# Fitting an antibody to Pseudomonas RuvA

The site on RuvA, a Pseudomonas DNA replication and repair protein, poses a mixed chemical problem. Aromatic side chains on its strands lie beside charged groups and polar loops, so a binder must cover greasy surface while satisfying the hydrogen-bonding groups around it. All structures and binding effects here come from computation, not laboratory measurement.

Target: MNVVSLQPLRDSSQLISVLAGTAAGGFPSPAADYYEPPISLDELLNIRAPHVWIVRVQGESMRDAGIYDGGILIVDRSIAARTGQIVLAYVDNQPLVKRLAKAPDDRWLLESAHPNYKTITPDQYGSIDVFGVVTWDLTKHVC

Starting antibody Fv: VH: QVQLQESGPGLVKPSETLSLTCTVSGSSLTSNNIHWVRQPPGKGLEGLGVIKGNGSTKYNSALMSRVTISKDNSKSQVSLKMSSLTAADTAVYYCARFKLFTEDHVWGQGTTVTVSS VL: DIQMTQSPSSLSASLGDRVTISCSASQGIFYQLNWYQQKPDGTVKLLIYYALDLASGVPSRFSGSGSGTDYTLTISSLQPEDIATYYCQQSRSSLVTFGGGTKLEIK

Structure prediction before any mutation:
């Protein structure tokens, strides 16, 4: 999955109202206590500058992991990368979003979440360098 | 602790081939991209090329007809060969390992090469 | 090859001045840019990596900024020990290239 844009994410103090009801069957309860205290998106997304980046992606290679074309990802550089995590990694100096795996020889591999995309190995592309771990995926449904 | 050390002749004649070796310790060559960089006296830094962990290479387009970089993973050595030397090739030659988004860059001490009759 | 155009080629400033050095790439390099300081004795030191990140042991008066093709090194208050030649270097391509350098002098 290709990176379209990459930039540091700055802190925000803006609070967002939270609707407290459970929408079983699609409707909130009519109870008087629908609202919880407002929250910061910084708190919800666990954002800490300067190690948090916002990343825009394109392509289909992570579709089966719920990451879609045009998606927005929050990437945290402070998290130690581990097998099974979705990461932003550089392959031959190019940024890609993939799932991290290990080869039997302890080198990193990059796996896709789509049947038409092959695993990326260091033998094909020189080196694989992990930039950071994807913590959130934001999908926009309206323009 | 990754360390890089250049070795080779300090004086070479014009039209001959320069041959330098970079010995890498503290890490495997298969896990590193090793670069050659030079600096002529009183001039700027110039990248010559790179050999990647998988053995693939990329060369400065102005020099690619004269430059070959190779390695021996078992000896942890990277070689630079540059043919058809002229006085303009007089420089300090470095091998280096660069990182994309960390500060863990390593330079060799450099070796001075003089091209003179 | 990605060309790096660095300006100015030399710069004269007074102690305490704010100094800016510019580096422009022939294509977008997505923050894959390093700044180096070379002292008169020839010693090369990493100042800034990945365009924005300050290397360990580098004074906080140094900072990096920019995006796309255009990047800047800033010294907020020039000190005597900052007299050096400064180079930018891109790592967008595995073939690294350097700017032409900026020689910083005292007025």
């Amino acid at each position: 999955m290709n990176v379209v844009s990459l930039q540091p994410l700055r802190d925000s103090s803006q609070l967002i109202s939270v609707l407290a009801g459970t929408a079983a069957g699609g409707f909130p309860s009519p109870a008087a206590d629908y609202y919880e205290p407002p929250i910061s998106l910084d708190e919800l997304l666990n954002i800490r500058a300067p190690h948090v980046w916002i990343v825009r992606v394109q392509g289909e290679s992570m579709r089966d992991a719920g990451i879609y074309d045009g998606g927005i990802l929050i990437v945290d550089r402070s998290i130690a990368a581990r097998t099974g995590q979705i990461v932003l990694a550089y392959v031959d100096n190019q940024p890609l979003v993939k799932r991290l795996a290990k080869a039997p020889d302890d080198r990193w591999l990059l796996e896709s979440a789509h049947p038409n995309y092959k695993t990326i190995t260091p033998d094909q592309y020189g080196s694989i360098d992990v930039f950071g771990v994807v913590t959130w995926d934001l999908t926009k449904h309206v323009c | 602790q990754v360390q890089l050390q250049e070795s080779g002749p300090g004086l070479v004649k014009p039209s001959e081939t320069l041959s330098l070796t970079c010995t890498v310790s503290g890490s495997s060559l298969t896990s590193n991209n090793i670069h050659w960089v030079r600096q002529p006296p009183g001039k700027g830094l110039e990248g010559l090329g790179v050999i990647k962990g998988n053995g693939s290479t990329k060369y400065n387009s102005a020099l690619m007809s004269r430059v070959t970089i190779s390695k021996d993973n078992s000896k942890s050595q990277v070689s630079l060969k540059m043919s058809s030397l002229t006085a303009a090739d007089t420089a300090v030659y470095y091998c280096a390992r660069f990182k994309l988004f960390t500060e863990d860059h390593v330079w060799g001490q450099g070796t001075t090469v003089t091209v003179s009759s | 090859d990605i060309q790096m155009t660095q300006s100015p080629s030399s710069l004269s400033a007074s102690l305490g001045d704010r100094v800016t050095i510019s580096c422009s790439a022939s294509q977008g390099i997505f923050y894959q840019l390093n700044w180096y300081q070379q002292k008169p004795d020839g010693t090369v030191k990493l100042l800034i990596y990945y365009a924005l990140d300050l290397a360990s042991g580098v004074p906080s008066r140094f900072s990096g900024s920019g995006s796309g093709t255009d990047y800047t090194l800033t010294i907020s208050s020039l000190q005597p020990e900052d007299i050096a030649t400064y180079y930018c270097q891109q790592s967008r391509s595995s073939l690294v290239t350097f700017g032409g350098g900026t020689k910083l002098e005292i007025k």

Numbering runs sequentially along each chain, not by an antibody scheme. Each design is compared with the parent sequence, the best one up to that point.

## Light-chain R92W

Could light-chain R92W boost affinity for the target?

Prediction: No, it likely reduces binding sharply. Light-chain Arg92, in CDR-L3, hydrogen-bonds to target Gln94, whereas the tryptophan design has no reliable pose. A rigid, bulky ring may fit poorly against this polar patch.

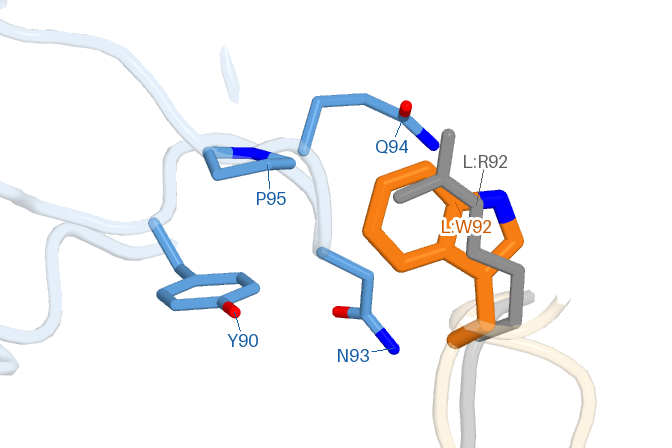
Light-chain R92W is overlaid on the parent's pose near target Asn93 and Gln94, with the old side chain gray, the new one orange and target residues blue. In every panel, a dashed line is a polar contact in that particular model; the text follows the consensus of the predictions, so the two can differ.

## Heavy-chain K52Q and light-chain Y50F/S94T

Does this variant bind more tightly or more loosely than the parent sequence?

Prediction: More tightly. In CDR-H2, heavy-chain Gln52 replaces a salt bridge to target Asp92 with a hydrogen bond. In CDR-L2, light-chain Phe50 loses the tyrosine's contacts with target Tyr90 but still lies against Trp53 and Phe131. Light-chain Thr94 packs against target Asp92 and Asn93, which serine only grazes. The credit cannot be divided here, and all three mutations carry forward.

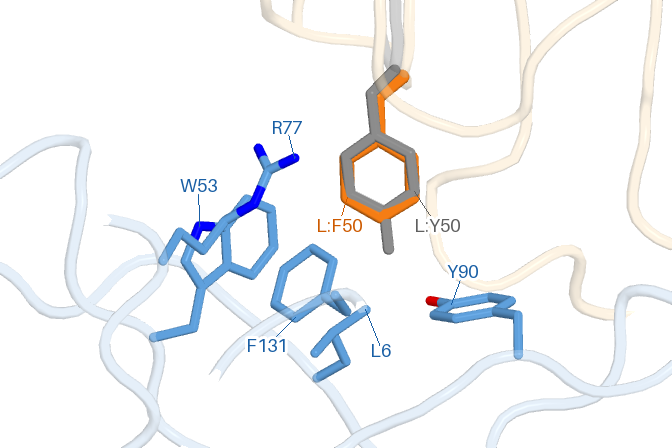
Light-chain Y50F is shown with target Trp53, Tyr90 and Phe131.

## Heavy-chain L100K

Up, down or flat: where is binding after heavy-chain L100K?

Prediction: Up. In CDR-H3, heavy-chain Leu100 packs against target Tyr90, Asn93 and Asp129. Lysine keeps the Asp129 contact and hydrogen-bonds to Asn93, as do light-chain Arg92 and Thr94 now, though heavy-chain Gln52 loses its bond to target Asp92. A long side chain with a charged tip seems to suit this polar, acidic spot. The mutation is kept.

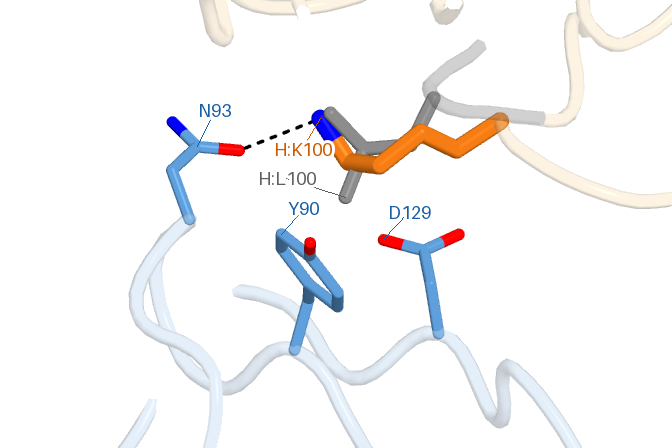
Heavy-chain L100K is shown with target Tyr90, Asn93 and Asp129.

## Heavy-chain T30I/F101L and light-chain Y31V

Do these mutations cost anything in binding?

Prediction: Yes, a great deal, and no dependable pose emerges. In the parent, heavy-chain Phe101 rests on target Tyr90, Asp129 and Phe131, while its backbone hydrogen-bonds to Arg77. Light-chain Tyr31 touches target Trp53, and heavy-chain Thr30 grazes target Arg107. Removing two rings may strip away too much packing, but no single mutation can be blamed.

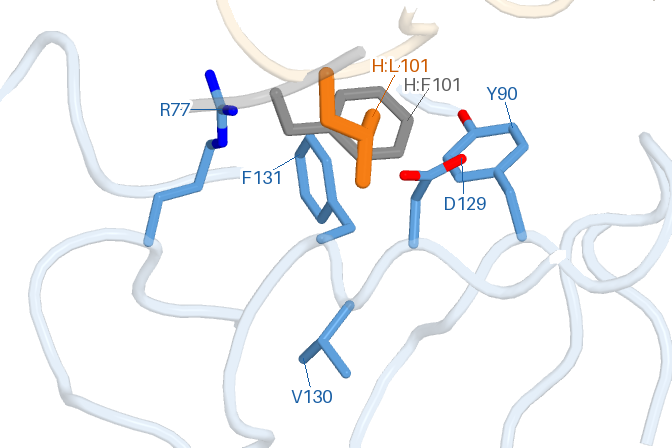
Heavy-chain F101L is shown with target Arg77, Tyr90, Asp129 and Phe131.

## Heavy-chain F101L and light-chain R92N/T94V

In which direction does this combination push binding?

Prediction: Steeply downward, with no trustworthy pose. Light-chain Arg92 and Thr94 both hydrogen-bond to target Asn93 in the parent. Asparagine is shorter than arginine, valine lacks threonine's hydroxyl, and the heavy-chain Phe101 ring is gone too. Any of these could contribute.

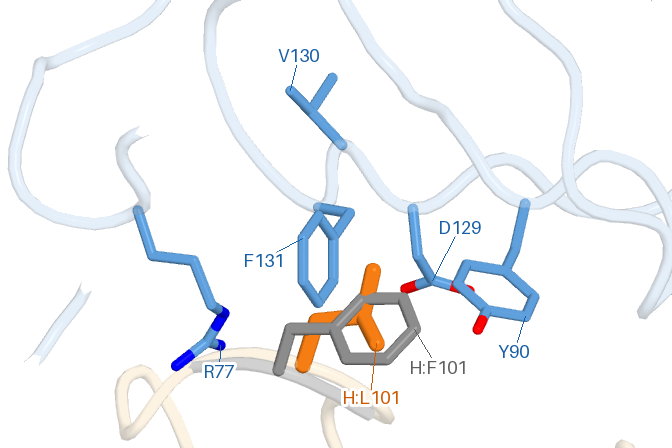
Heavy-chain F101L appears beside target Tyr90, Val130 and Phe131.

## Light-chain S93A

Could light-chain S93A strengthen binding?

Prediction: Yes, it likely does. Serine and alanine at this CDR-L3 position both only brush target Asn93, so the direct contact does not explain the gain. Elsewhere, heavy-chain Thr30 now packs against target Arg107, and heavy-chain Lys100 against target Asn93, perhaps through a subtle resettling. This design becomes the parent sequence.

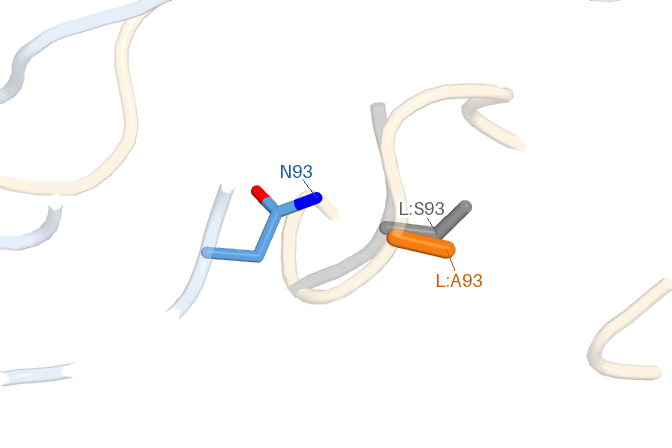
Light-chain S93A is shown with target Asn93.

## Heavy-chain N54Q/F101I and light-chain F50W

Is this variant's hold tighter or looser than the parent's?

Prediction: Much looser. Heavy-chain Asn54 lies against target Tyr125 and Gly126, but glutamine finds no lasting contact. Heavy-chain Ile101 keeps the phenylalanine's partners, and light-chain Trp50 adds target Leu6. The pose shifts, giving heavy-chain Lys99 a salt bridge to target Asp129 while heavy-chain Thr30, Gln52 and Lys100 lose packing. The new contacts apparently fail to compensate.

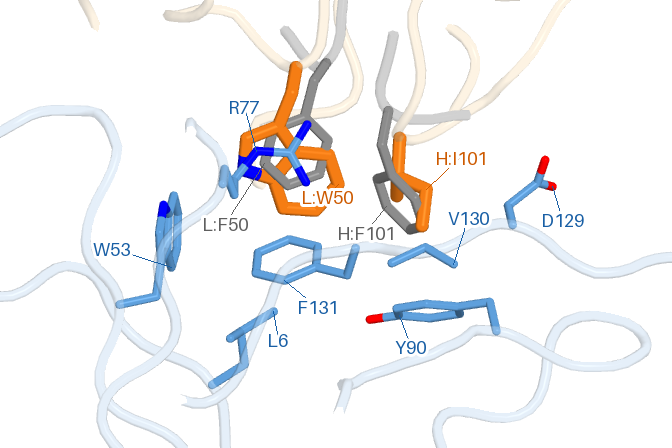
Heavy-chain F101I and light-chain F50W are shown with target Leu6, Trp53, Tyr90 and Phe131.

## Heavy-chain F101Y and light-chain Q32M/F50D

Does binding go up, go down or stay flat with these mutations?

Prediction: Far down, and the pose is uncertain. Aspartate puts a charge where light-chain Phe50 meets target Trp53, Arg77 and Phe131, which is plausibly costly beside two rings. Heavy-chain position 101 also gains a hydroxyl, and light-chain Gln32, in marginal contact with target Tyr90, loses its amide. Their effects cannot be separated.

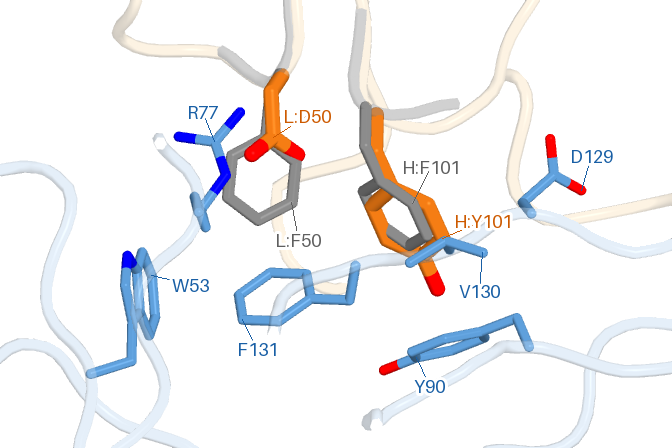
Heavy-chain F101Y and light-chain F50D are overlaid on the parent's pose near target Trp53, Tyr90 and Phe131.

## Heavy-chain K100G

Is there a binding cost to heavy-chain K100G?

Prediction: Yes, a large one, with no credible pose left. Glycine removes the side chain that packs against target Tyr90, Asn93 and Asp129 and hydrogen-bonds to Asn93. It may also make CDR-H3 floppier.

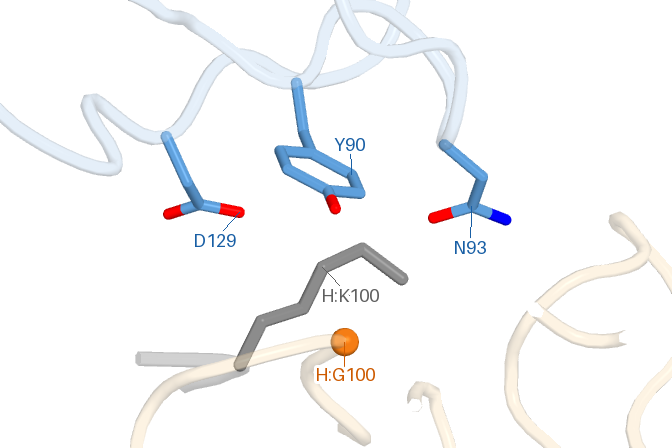
Heavy-chain K100G is shown with target Tyr90, Asn93 and Asp129.

## Heavy-chain N54M

Which way does heavy-chain N54M move binding?

Prediction: Downward. Methionine keeps target Gly126 but trades Tyr125 for Asp123, and heavy-chain Thr30 loses target Arg107. This target loop may prefer a short, polar neighbor.

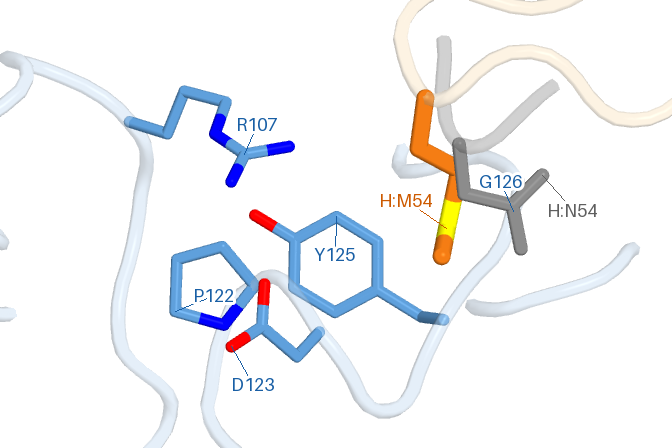
Heavy-chain N54M is shown with target Asp123, Tyr125 and Gly126.

## Heavy-chain S31N/F101K and light-chain Y31W

Could these mutations raise affinity?

Prediction: No, they likely lower it greatly, and no convincing pose forms. Lysine replaces the heavy-chain Phe101 ring with a positive charge near target Arg77, a possible mismatch. Larger residues also replace heavy-chain Ser31, near target Arg107, and light-chain Tyr31, against target Trp53, so the cause stays open.

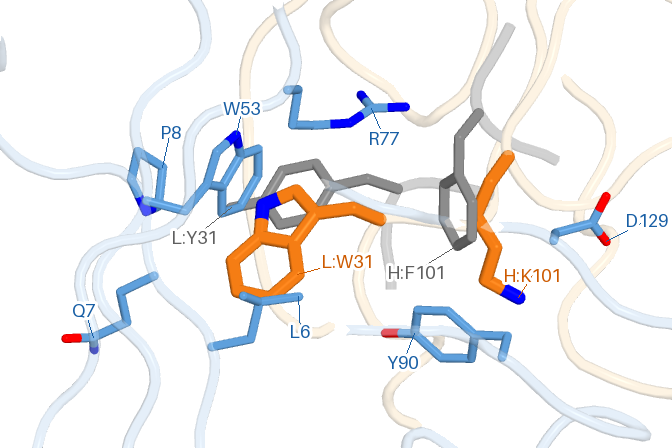
Heavy-chain F101K and light-chain Y31W are shown with target Trp53, Arg77 and Tyr90.

## Light-chain Y31R

Does the light-chain Y31R variant bind more tightly or more loosely?

Prediction: Neither; it binds about as well. Arginine packs against target Trp53 just as tyrosine does, so its flat guanidinium group may stand in for the ring at this CDR-L1 position. The parent sequence keeps tyrosine.

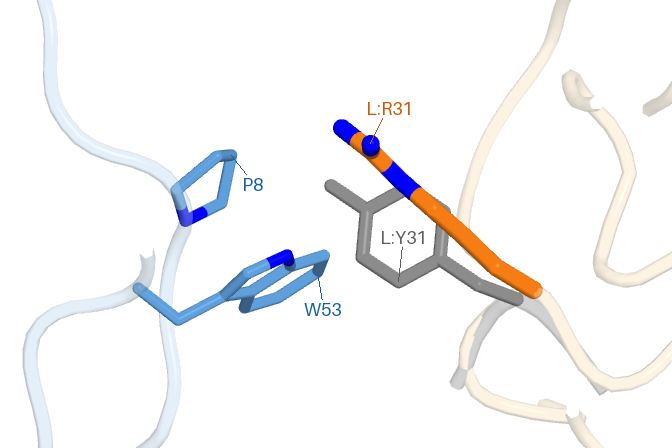
Light-chain Y31R is shown with target Pro8 and Trp53.

## Heavy-chain Q52K

Up, down or flat after heavy-chain Q52K?

Prediction: Down. Lysine keeps the contact with target Gly126 and restores the salt bridge to Asp92. However, heavy-chain Lys100 loses packing against target Tyr90 and Asn93, and light-chain Arg92 loses its bond to the Asn93 backbone. The salt bridge seems to be worth less than the contacts given up.

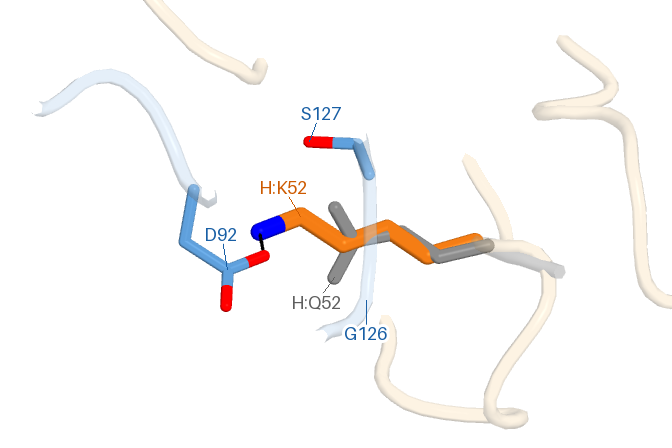
Heavy-chain Q52K is shown with target Asp92 and Gly126.

## Heavy-chain S31G and light-chain F50Y/A93V

Does this combination cost any binding?

Prediction: Yes, binding is lost. Light-chain Tyr50 keeps the phenylalanine's partners, while heavy-chain Gly31 and light-chain Val93 remain at the fringe of the interface. Heavy-chain Lys100 loses packing against target Asn93, but the contacts do not reveal which mutation is responsible.

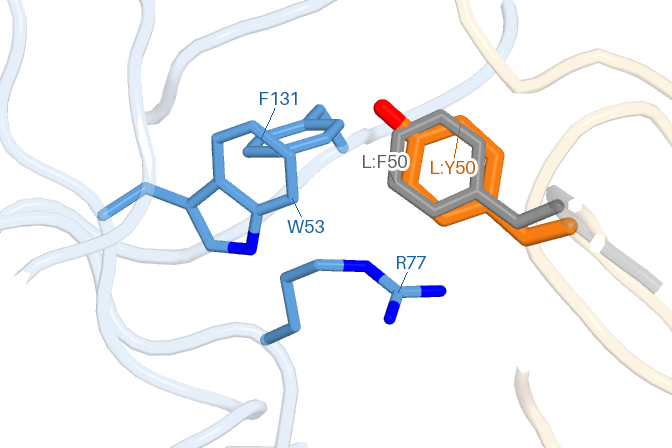
Light-chain F50Y is shown with target Trp53, Arg77 and Phe131.

## Light-chain F50W

In which direction does light-chain F50W alone push binding?

Prediction: Downward. Tryptophan retains target Trp53, Arg77 and Phe131 and adds Leu6, yet heavy-chain Lys100 loses packing against target Asn93. The larger ring may nudge the antibody out of its preferred fit.

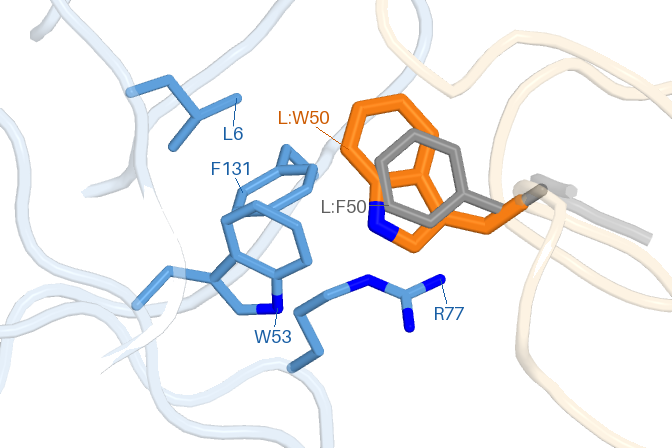
Light-chain F50W is shown with target Leu6, Trp53, Arg77 and Phe131.

## Heavy-chain F101Y and light-chain F30L/F50L

Could this set of mutations boost binding?

Prediction: No, it likely weakens it severely, leaving the pose unresolved. Light-chain Phe30, against target Leu6, and light-chain Phe50, against target Trp53 and Phe131, both lose their rings, while heavy-chain position 101 gains a hydroxyl. Poorer aromatic packing is a plausible, unproven cause.

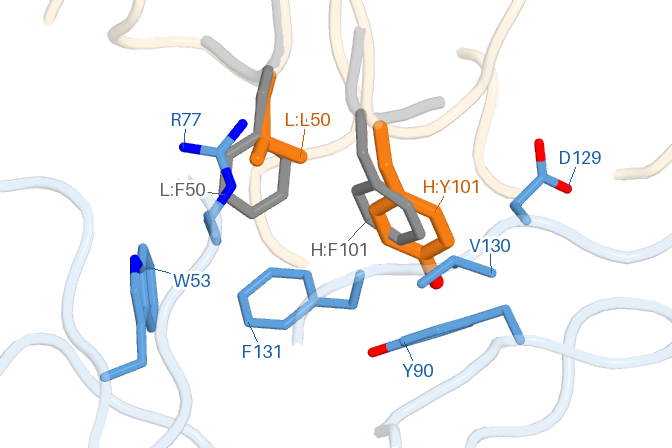
Heavy-chain F101Y and light-chain F50L are overlaid on the parent's pose near target Trp53, Tyr90 and Phe131.

## What the target wants

The best design carries heavy-chain K52Q/L100K and light-chain Y50F/S93A/S94T. It is predicted to bind far better than the starting antibody, with a confidently modelled interface.

Final sequence: VH: QVQLQESGPGLVKPSETLSLTCTVSGSSLTSNNIHWVRQPPGKGLEGLGVIQGNGSTKYNSALMSRVTISKDNSKSQVSLKMSSLTAADTAVYYCARFKKFTEDHVWGQGTTVTVSS VL: DIQMTQSPSSLSASLGDRVTISCSASQGIFYQLNWYQQKPDGTVKLLIYFALDLASGVPSRFSGSGSGTDYTLTISSLQPEDIATYYCQQSRATLVTFGGGTKLEIK

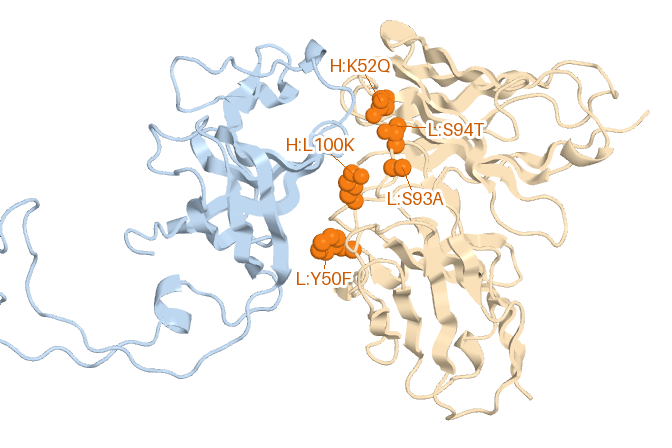
The whole complex shows the target in pale blue, the antibody in pale orange and the side chains that differ from the start as orange spheres.

The predictions favor phenylalanine at light-chain 50 and heavy-chain 101, covering target Trp53, Tyr90 and Phe131, with light-chain Asp53 pairing with target Arg77. Every design replacing heavy-chain Phe101 fares far worse, although that mutation never occurs alone. Light-chain 31 accepts tyrosine or arginine against target Trp53.

Around target Asn93, they favor hydrogen-bonding side chains, namely heavy-chain Lys100 and light-chain Arg92 and Thr94, with a small alanine at light-chain 93. Near target Gly126, they favor the neutral amides of heavy-chain Gln52 and Asn54.

They disfavor tryptophan at light-chain 50 or 92, glycine at heavy-chain 100, methionine at heavy-chain 54 and a return to lysine at heavy-chain 52. An extra contact or salt bridge is not expected to help if the fit around target Asn93 suffers.